# Mutating a nanobody against glutaredoxin-like protein NrdH

The target is glutaredoxin-like protein NrdH from Microbacterium.

Target sequence: MSLPSHLTAPPSGDITVWTKPSCVQCTAVKRRLTEAGVPFTERDLTAEEHESDLEYFRKLGYRSAPITAHGAVAVPGFVPAEIDRIIAAWRAEKDAEVGA

Starting nanobody, numbered sequentially along the chain: QVQLVESGGGLVQAGGSLRLSCAASGYTDSIALMGWFRQAPGKEREGVAAMDLRDDDTLYADSVKGRFTISRDKGKNTVYLQMDSLKPEDTATYYCAAVQLDYNGIARFHWGQGTQVTVSS

In silico complex, binder last:
């Protein structure tokens, strides 16, 4: 079982949403991010190149998509308060970059 | 707050060995995994080895299997990385990492400032 680089690496400002086909909660997460104007990378948990990521998430007890990751945090499922905290953290990072 | 302190890095000739240590201190409740990743200049970060502290299961990158061994002290949040048969391509900054899980399943990641490992040919 390989270690996923995204979960064991230093924090980044990028947001990743791990999804699967035909996933209503995945759509809800993506919609909330899109409506907030927050960019993200979508990754398909069922894709062959992501087998190690899926195995790692299962080790953490995450049984299905969506999984939303930003910096040092990963959130399983559609939890609006936690997605909003990710949005706020992303915006604060962007403000710090611009306001320098 | 969790603090991670790495030690044991250094300069070694190819074929040699090093042992890295990582101690977690502070608010260490619910640490589920501890492990190592590395990054060389101009290269992407890669995971090296990890241990699930709940059941002592281990995970290794394919590039280090059979050469590196992760272990821990029983009853402590300290993990070790025994690195044998070192190659110049193992040269990198090695970072300890820890993953905490809360009641809601939210994962929070911690990592240290890193320790340099340089393997000369």
């Amino acid at each position: 079982m390989s270690l996923p680089s995204h979960l064991t690496a230093p924090p980044s400002g990028d947001i990743t949403v791990w999804t699967k086909p035909s996933c209503v909660q995945c759509t809800a997460v993506k919609r909330r991010l899109t409506e907030a104007g927050v960019p993200f990378t979508e990754r398909d948990l069922t894709a062959e190149e992501h087998e190690s990521d899926l195995e790692y998430f299962r080790k953490l007890g995450y049984r299905s998509a969506p999984i939303t990751a930003h910096g040092a945090v990963a959130v399983p499922g559609f939890v609006p308060a936690e997605i909003d905290r990710i949005i706020a953290a992303w915006r604060a990072e962007k403000d710090a970059e611009v306001g320098a | 707050q969790v603090q991670l302190v790495e030690s044991g890095g250094g300069l070694v000739q190819a074929g040699g060995s090093l042992r890295l240590s990582c101690a977690a201190s502070g608010y260490t409740d619910s640490i589920a995994l501890m492990g190592w990743f590395r990054q060389a200049p101009g290269k992407e970060r890669e995971g090296v080895a990890a241990m699930d502290l709940r059941d002592d299961d281990t995970l290794y990158a394919d590039s280090v299997k059979g050469r590196f061994t992760i272990s821990r002290d029983k009853g402590k949040n300290t993990v070790y990385l025994q690195m044998d048969s070192l190659k110049p391509e193992d040269t990198a900054t090695y970072y300890c990492a820890a993953v905490q899980l809360d009641y809601n399943g939210i994962a929070r990641f911690h990592w240290g400032q890193g320790t340099q490992v340089t393997v000369s040919s």

All structures and binding effects here come from computation rather than measurement.

## 1. I106→S

With I106→S, the predicted association with the target seems to deteriorate. In the binder's CDR3, I106 rests against target E82, whereas serine only grazes that residue and nearby Y62, A74, V75 and P76. A small polar side chain probably covers this largely nonpolar patch poorly. The starting design remains the incumbent.

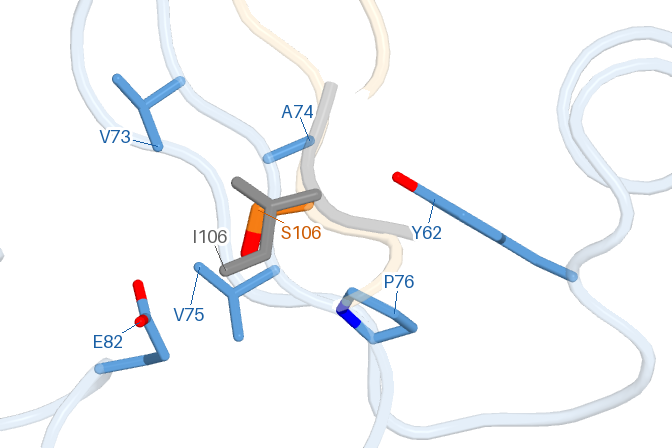
I106→S near target Y62, V75, P76 and E82, with the old side chain gray, the new one orange and target residues blue. The close-ups each come from a single predicted structure, whose polar contacts are dashed; the description keeps to bonds found in a majority of the models.

## 2. V99→W

In this binder, V99→W reduces predicted binding. V99 in CDR3 sits just within reach of target Y56 and L60. The tryptophan variant cannot be placed reliably, so too much bulk is a plausible cause, but no contacts confirm it.

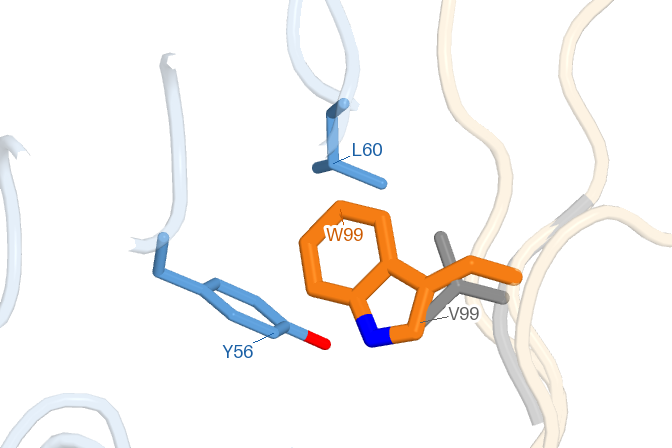
V99→W beside target Y56 and L60.

## 3. R54→W/V99→L/I106→M/R108→S

The R54→W/V99→L/I106→M/R108→S variant is predicted to bind far less strongly than the incumbent. Beforehand, R54 in CDR2 hydrogen-bonds to the backbone of target K59 and binder I106 meets target E82, while V99 and R108 in CDR3 make only light contact. The variant has no dependable binding geometry, and the loss cannot be assigned to any one mutation.

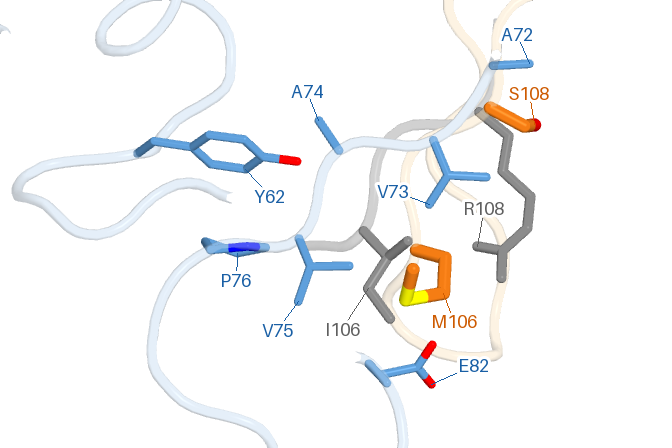
I106→M and R108→S, superimposed on the earlier design's pose, near target A72, V73, V75 and E82.

## 4. L33→Y/A50→P/D57→L/V99→R

With L33→Y/A50→P/D57→L/V99→R, the modelled association deteriorates sharply. D57→L removes the CDR2 acid that pairs with target K59. Binder positions 33 and 99, both near target Y56 and L60, receive larger, more polar side chains, and proline at 50 may distort the binder's backbone. Any of these could hurt, but the new arrangement is too uncertain to tell.

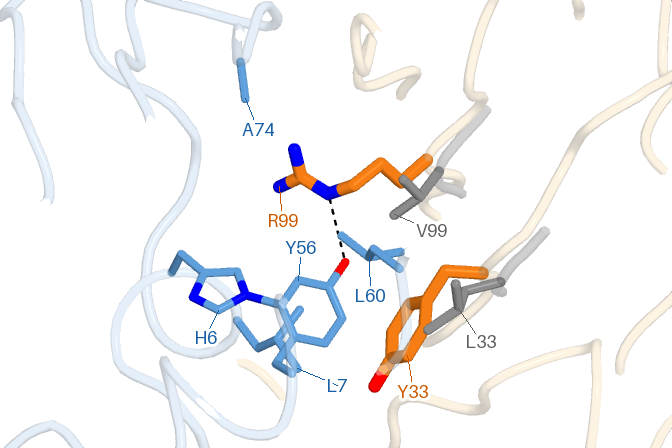
V99→R and L33→Y near target L7, Y56 and L60.

## 5. D52→S

In this binder, D52→S boosts predicted binding, and the variant becomes the incumbent. D52 in CDR2 forms a salt bridge with target K59, which serine hardly reaches. Binder D55 loses its bridge to that lysine too, while D57 keeps its own. In exchange, binder L59 settles against target E55 and K59 and leaves target M1, which gains a backbone hydrogen bond with binder D62.

Three aspartates may be more than one lysine can usefully partner, so a small neutral residue could let the region sit more comfortably.

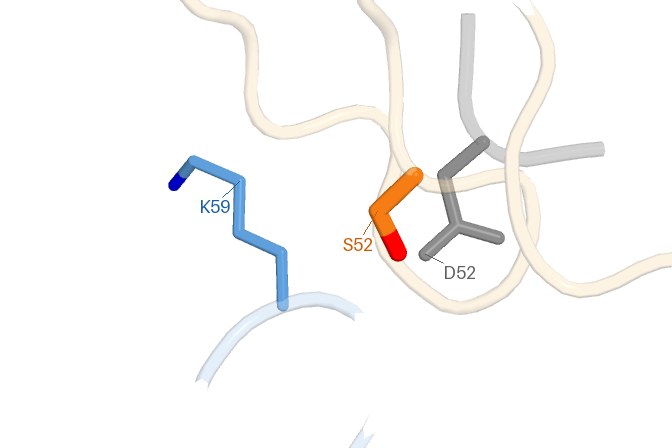
D52→S beside target K59.

## 6. G105→R

The G105→R variant is expected to bind about as strongly as the incumbent and is not kept. The CDR3 backbone here hydrogen-bonds to target Y62 in both designs. Arginine also lies against Y62 and bonds to the backbone of target G61, but the cost of immobilizing a long, flexible side chain may cancel those gains.

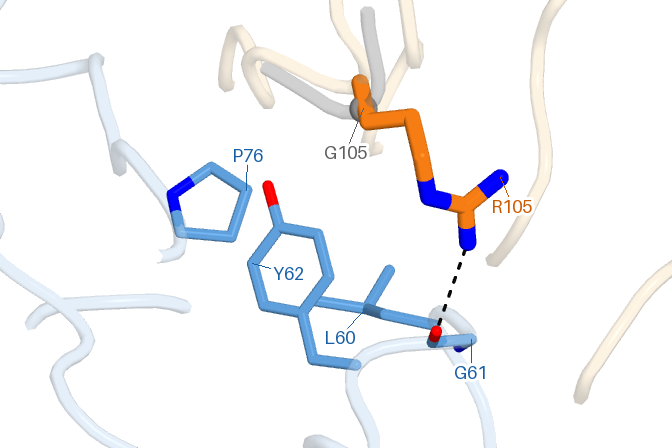
G105→R near target L60, G61, Y62 and P76.

## 7. R54→K

With R54→K, the predicted association seems to hold. In the incumbent, binder R54 only skims target R58, K59 and G61, and lysine makes no lasting contact. There is apparently little to lose here, and arginine stays.

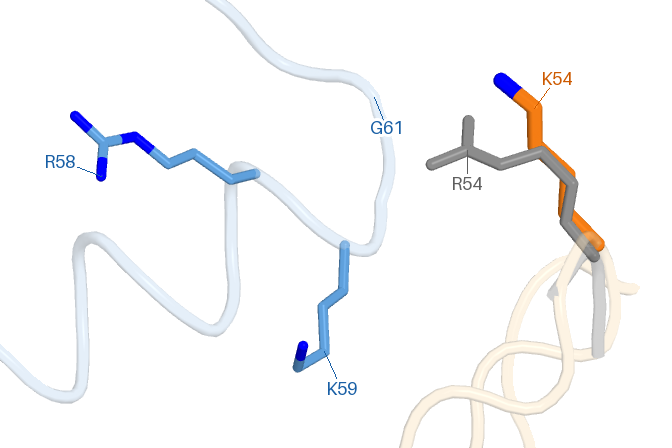
R54→K near target R58, K59 and G61.

## 8. L101→W

In this binder, L101→W reduces computed binding. L101 in CDR3 nestles against target L60 and Y62. Tryptophan retains both, reaches target G61 and hydrogen-bonds to the L60 backbone. Binder A107 and R108 also gain contacts, while binder D57 loses its close fit against target K59. The added contacts do not explain the decline, though the large ring might shift how the rest of the interface sits.

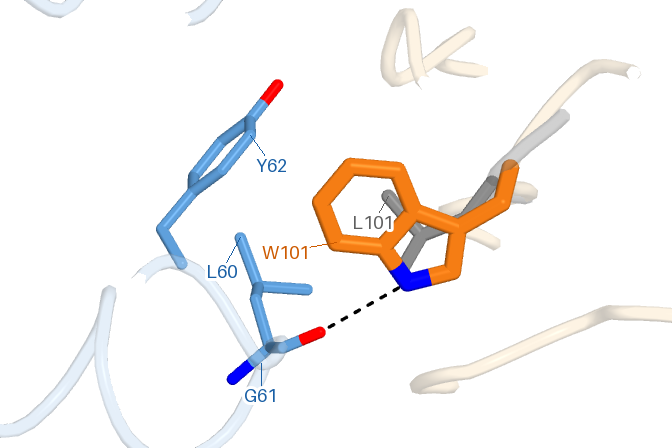
L101→W beside target L60, G61 and Y62.

## 9. L33→I/L101→M/I106→P/F109→L

The L33→I/L101→M/I106→P/F109→L variant is predicted to bind much less strongly than the incumbent. All four original residues contact the target, with L33 in CDR1 now against target Y56, K59 and L60, and F109 in CDR3 against target L7 and A72 through A74. Losing the aromatic ring or constraining CDR3 with proline could be costly, but no trustworthy complex emerges to show which.

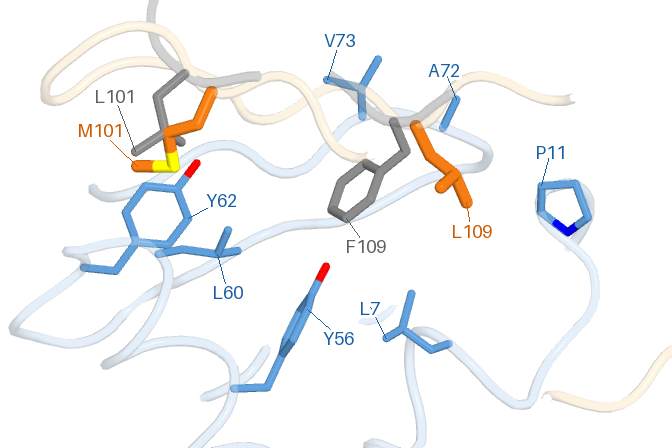
F109→L and L101→M near target L7, L60, Y62 and A72.

## 10. A50→I/R54→I/L59→I/A107→G

With A50→I/R54→I/L59→I/A107→G, the modelled association deteriorates greatly. Binder I50 gains contact with target L3 and Y56, but I59 loses the leucine's hold on target L3, E55 and Y56, touching M1 and K59. In the binder's framework, F37 moves from target T8 and A9 to L3 and L7, and R45 loses target A9.

Binder G107 preserves the backbone bonds to target Y62 and A74, though it may loosen CDR3. Disturbed packing around the target's N-terminal segment is another possible cause, with no single mutation isolated.

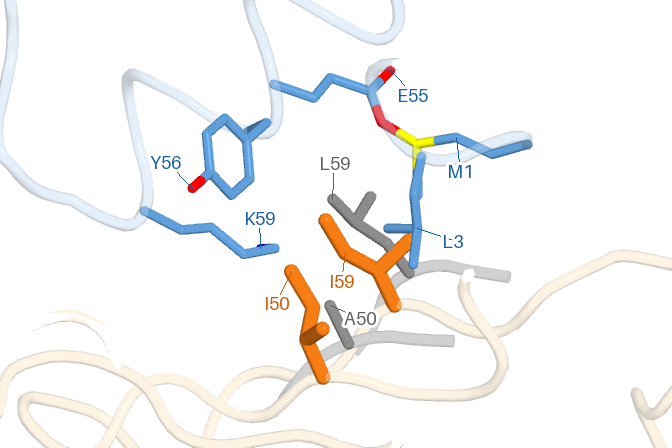
L59→I and A50→I near target M1, L3, E55, Y56 and K59.

## 11. R54→L/D57→S/L59→D/L101→N

In this binder, R54→L/D57→S/L59→D/L101→N severely reduces predicted binding. The salt bridge to target K59 moves from binder position 57 to 59, sacrificing the leucine's broad contact there. Binder N101 hydrogen-bonds to the backbone of target L60 but no longer fits against L60 and Y62, and binder D62 lets go of target M1. Together, the new polar links look like poor substitutes for nonpolar coverage.

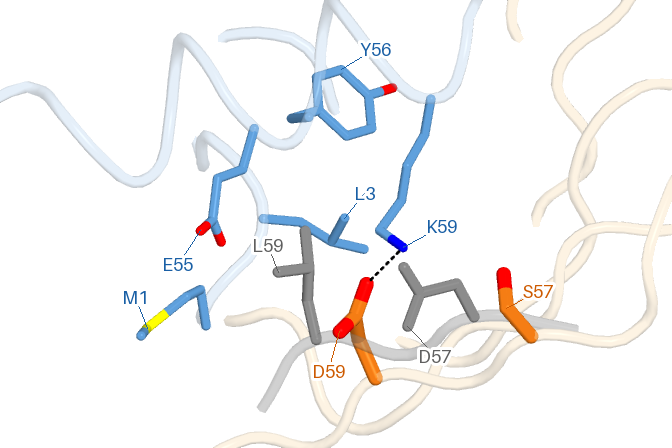
L59→D and D57→S near target L3, E55, Y56 and K59.

## 12. N104→H

The N104→H variant is expected to bind about as strongly as the incumbent. Either side chain at this CDR3 position only brushes target P76, which probably explains the indifference. Asparagine is retained.

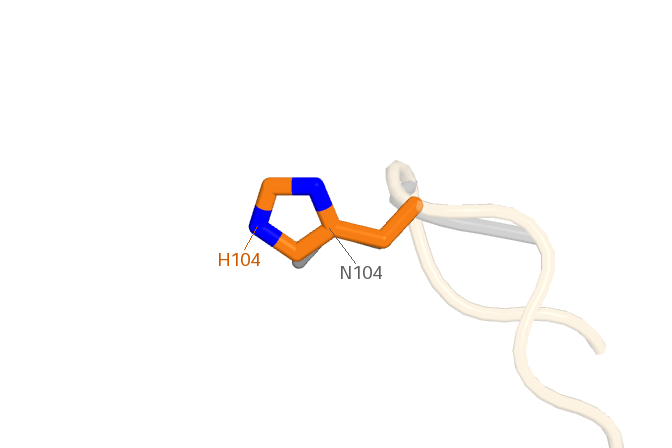
N104→H, with no target residue close enough to draw.

## 13. L33→A/S52→D/V99→L/F109→Y

With L33→A/S52→D/V99→L/F109→Y, the predicted association deteriorates steeply. Binder A33 no longer reaches target Y56, K59 and L60, and L99 makes less contact with target L60 than valine now does. Binder D52 and D55 regain their salt bridges to target K59, restoring an arrangement already found less favorable.

Binder Y109 adds a hydrogen bond to target Y56 but loses contact with target V73 and A74. Uncovering the nonpolar patch around target L60 plausibly contributes, although the four effects cannot be separated.

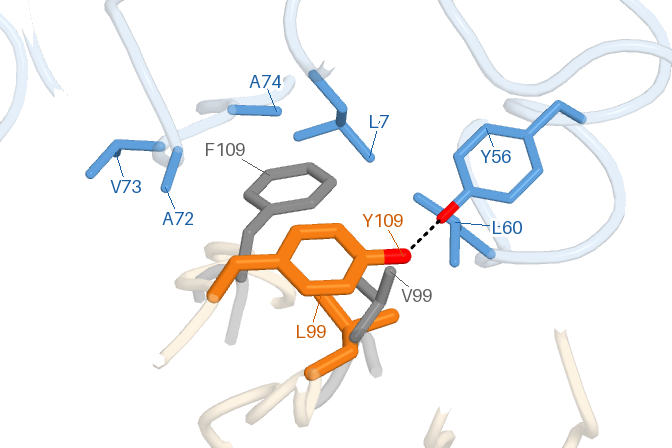
F109→Y and V99→L near target L7, Y56, L60 and A72.

## 14. R54→N

In this binder, R54→N does not appreciably alter computed binding and is not carried forward. Asparagine gives up the arginine's faint contacts with target R58, K59 and G61, and binder D57 sits less snugly against that lysine. Position 54 again looks peripheral, and its positive charge appears dispensable.

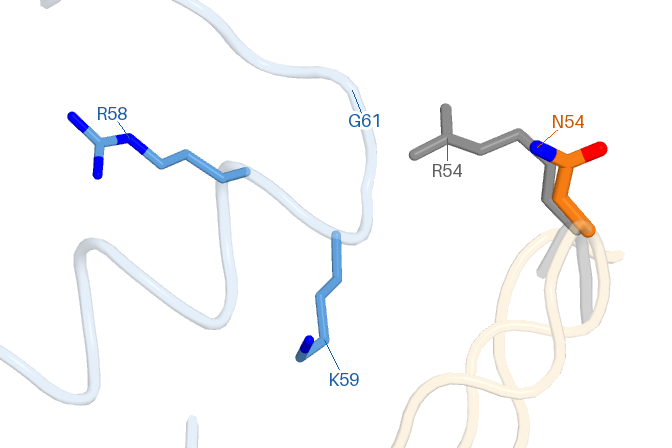
R54→N near target R58, K59 and G61.

## 15. L33→M

The L33→M variant is predicted to bind more strongly than the incumbent and replaces it, with D52→S retained. Leucine and methionine at this CDR1 position both lie against target Y56, K59 and L60, so the partners alone do not explain the gain. Methionine is still nonpolar, but longer and unbranched, and may follow that surface more closely.

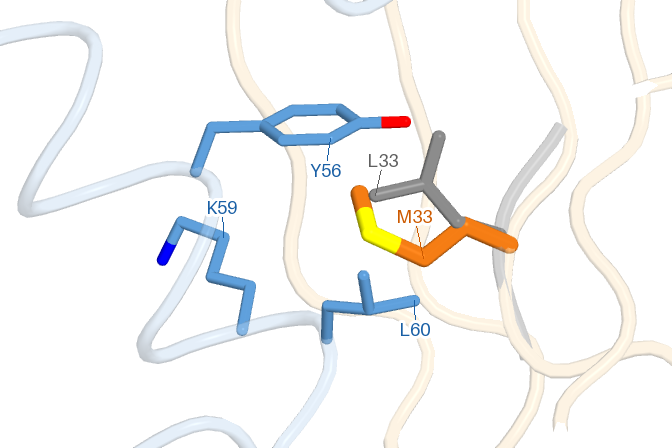
L33→M beside target Y56, K59 and L60.

## 16. S30→G/S52→T/A97→S/F109→W

With S30→G/S52→T/A97→S/F109→W, the predicted association seems to improve, and all four mutations enter the incumbent. Binder T52 makes fuller contact with target K59 than serine does, without bringing back a negative charge. Binder W109 keeps the backbone pairing with target A72, rests on A72 and A74, and trades packing against target L7 for a hydrogen bond to its backbone. An indole can donate such a bond, which a phenyl ring cannot.

Binder position 30 stays off the interface, and 97 remains at the fringe of target T8. Elsewhere, the backbones of framework G47 and Y60 gain hydrogen bonds to target S5 and L3, respectively, and binder I106 meets target V75. Binder F37 and L59 lose target T8 and E55, and the backbone pairing of binder D62 with target M1 goes. T52 and W109 are plausible contributors, but neither is tested alone.

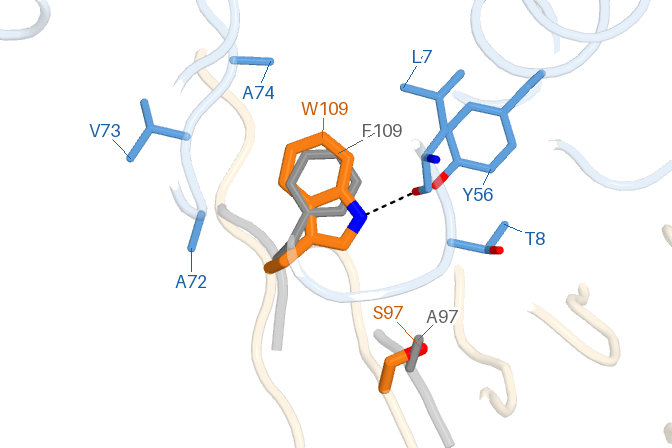
F109→W and A97→S near target L7, T8, A72 and A74.

## 17. L101→F

In this binder, L101→F reduces predicted binding, so leucine stays. Phenylalanine meets the same target residues, L60 and Y62. Binder A107 gains contact with target Y62, while binder G47 loses its hydrogen bond to target S5. As with tryptophan here, an aromatic ring may fit locally at some cost to the wider interface.

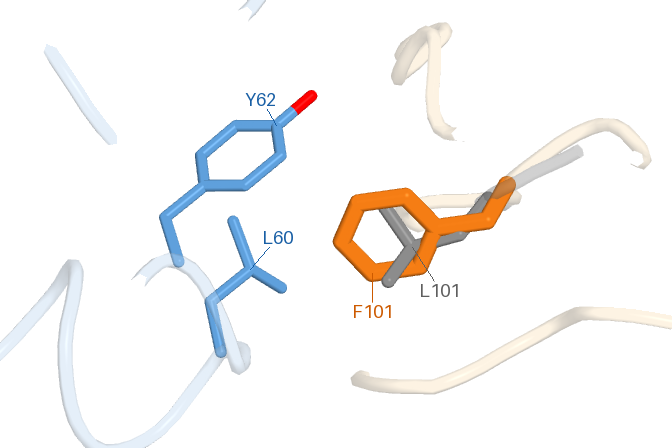
L101→F beside target L60 and Y62.

## What this target wants from a binder

The best design is variant 16, which carries S30→G/L33→M/D52→T/A97→S/F109→W relative to the start. It is predicted to bind far better than the starting nanobody, and its interface is modelled with confidence.

Final sequence: QVQLVESGGGLVQAGGSLRLSCAASGYTDGIAMMGWFRQAPGKEREGVAAMTLRDDDTLYADSVKGRFTISRDKGKNTVYLQMDSLKPEDTATYYCSAVQLDYNGIARWHWGQGTQVTVSS

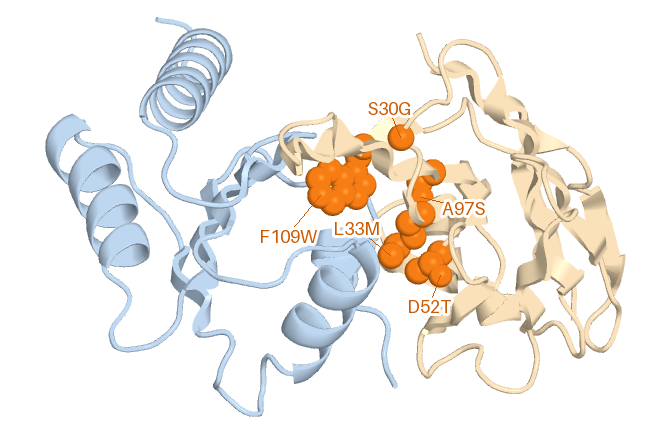
The final complex, with the target pale blue, the binder pale orange and side chains that differ from the start as orange spheres.

The predictions favor aliphatic side chains over the target's Y56, L60 and Y62 patch: methionine at binder position 33, valine at 99 and leucine at 101. Binder I106 extends this coverage to target V75 and E82, and binder L59 to target M1, L3 and K59. Around that lysine, they favor a salt bridge from binder D57 alongside a small neutral residue at 52.

In the favored design, the CDR3 backbone at 105, 107 and 109 hydrogen-bonds to target Y62, A74 and A72, and the side chain at 109 is a large aromatic. Framework F37, R45, G47, Y60, K65 and W111 hold the target's N-terminal segment. Binder positions 54, 104 and 105 tolerate the single substitutions tried, without benefit.

The predictions disfavor aspartate at binder position 52, tryptophan at 99, phenylalanine or tryptophan at 101, and serine at 106. The combined variants also suggest, less directly, avoiding any trade of nonpolar coverage for an extra hydrogen bond or salt bridge.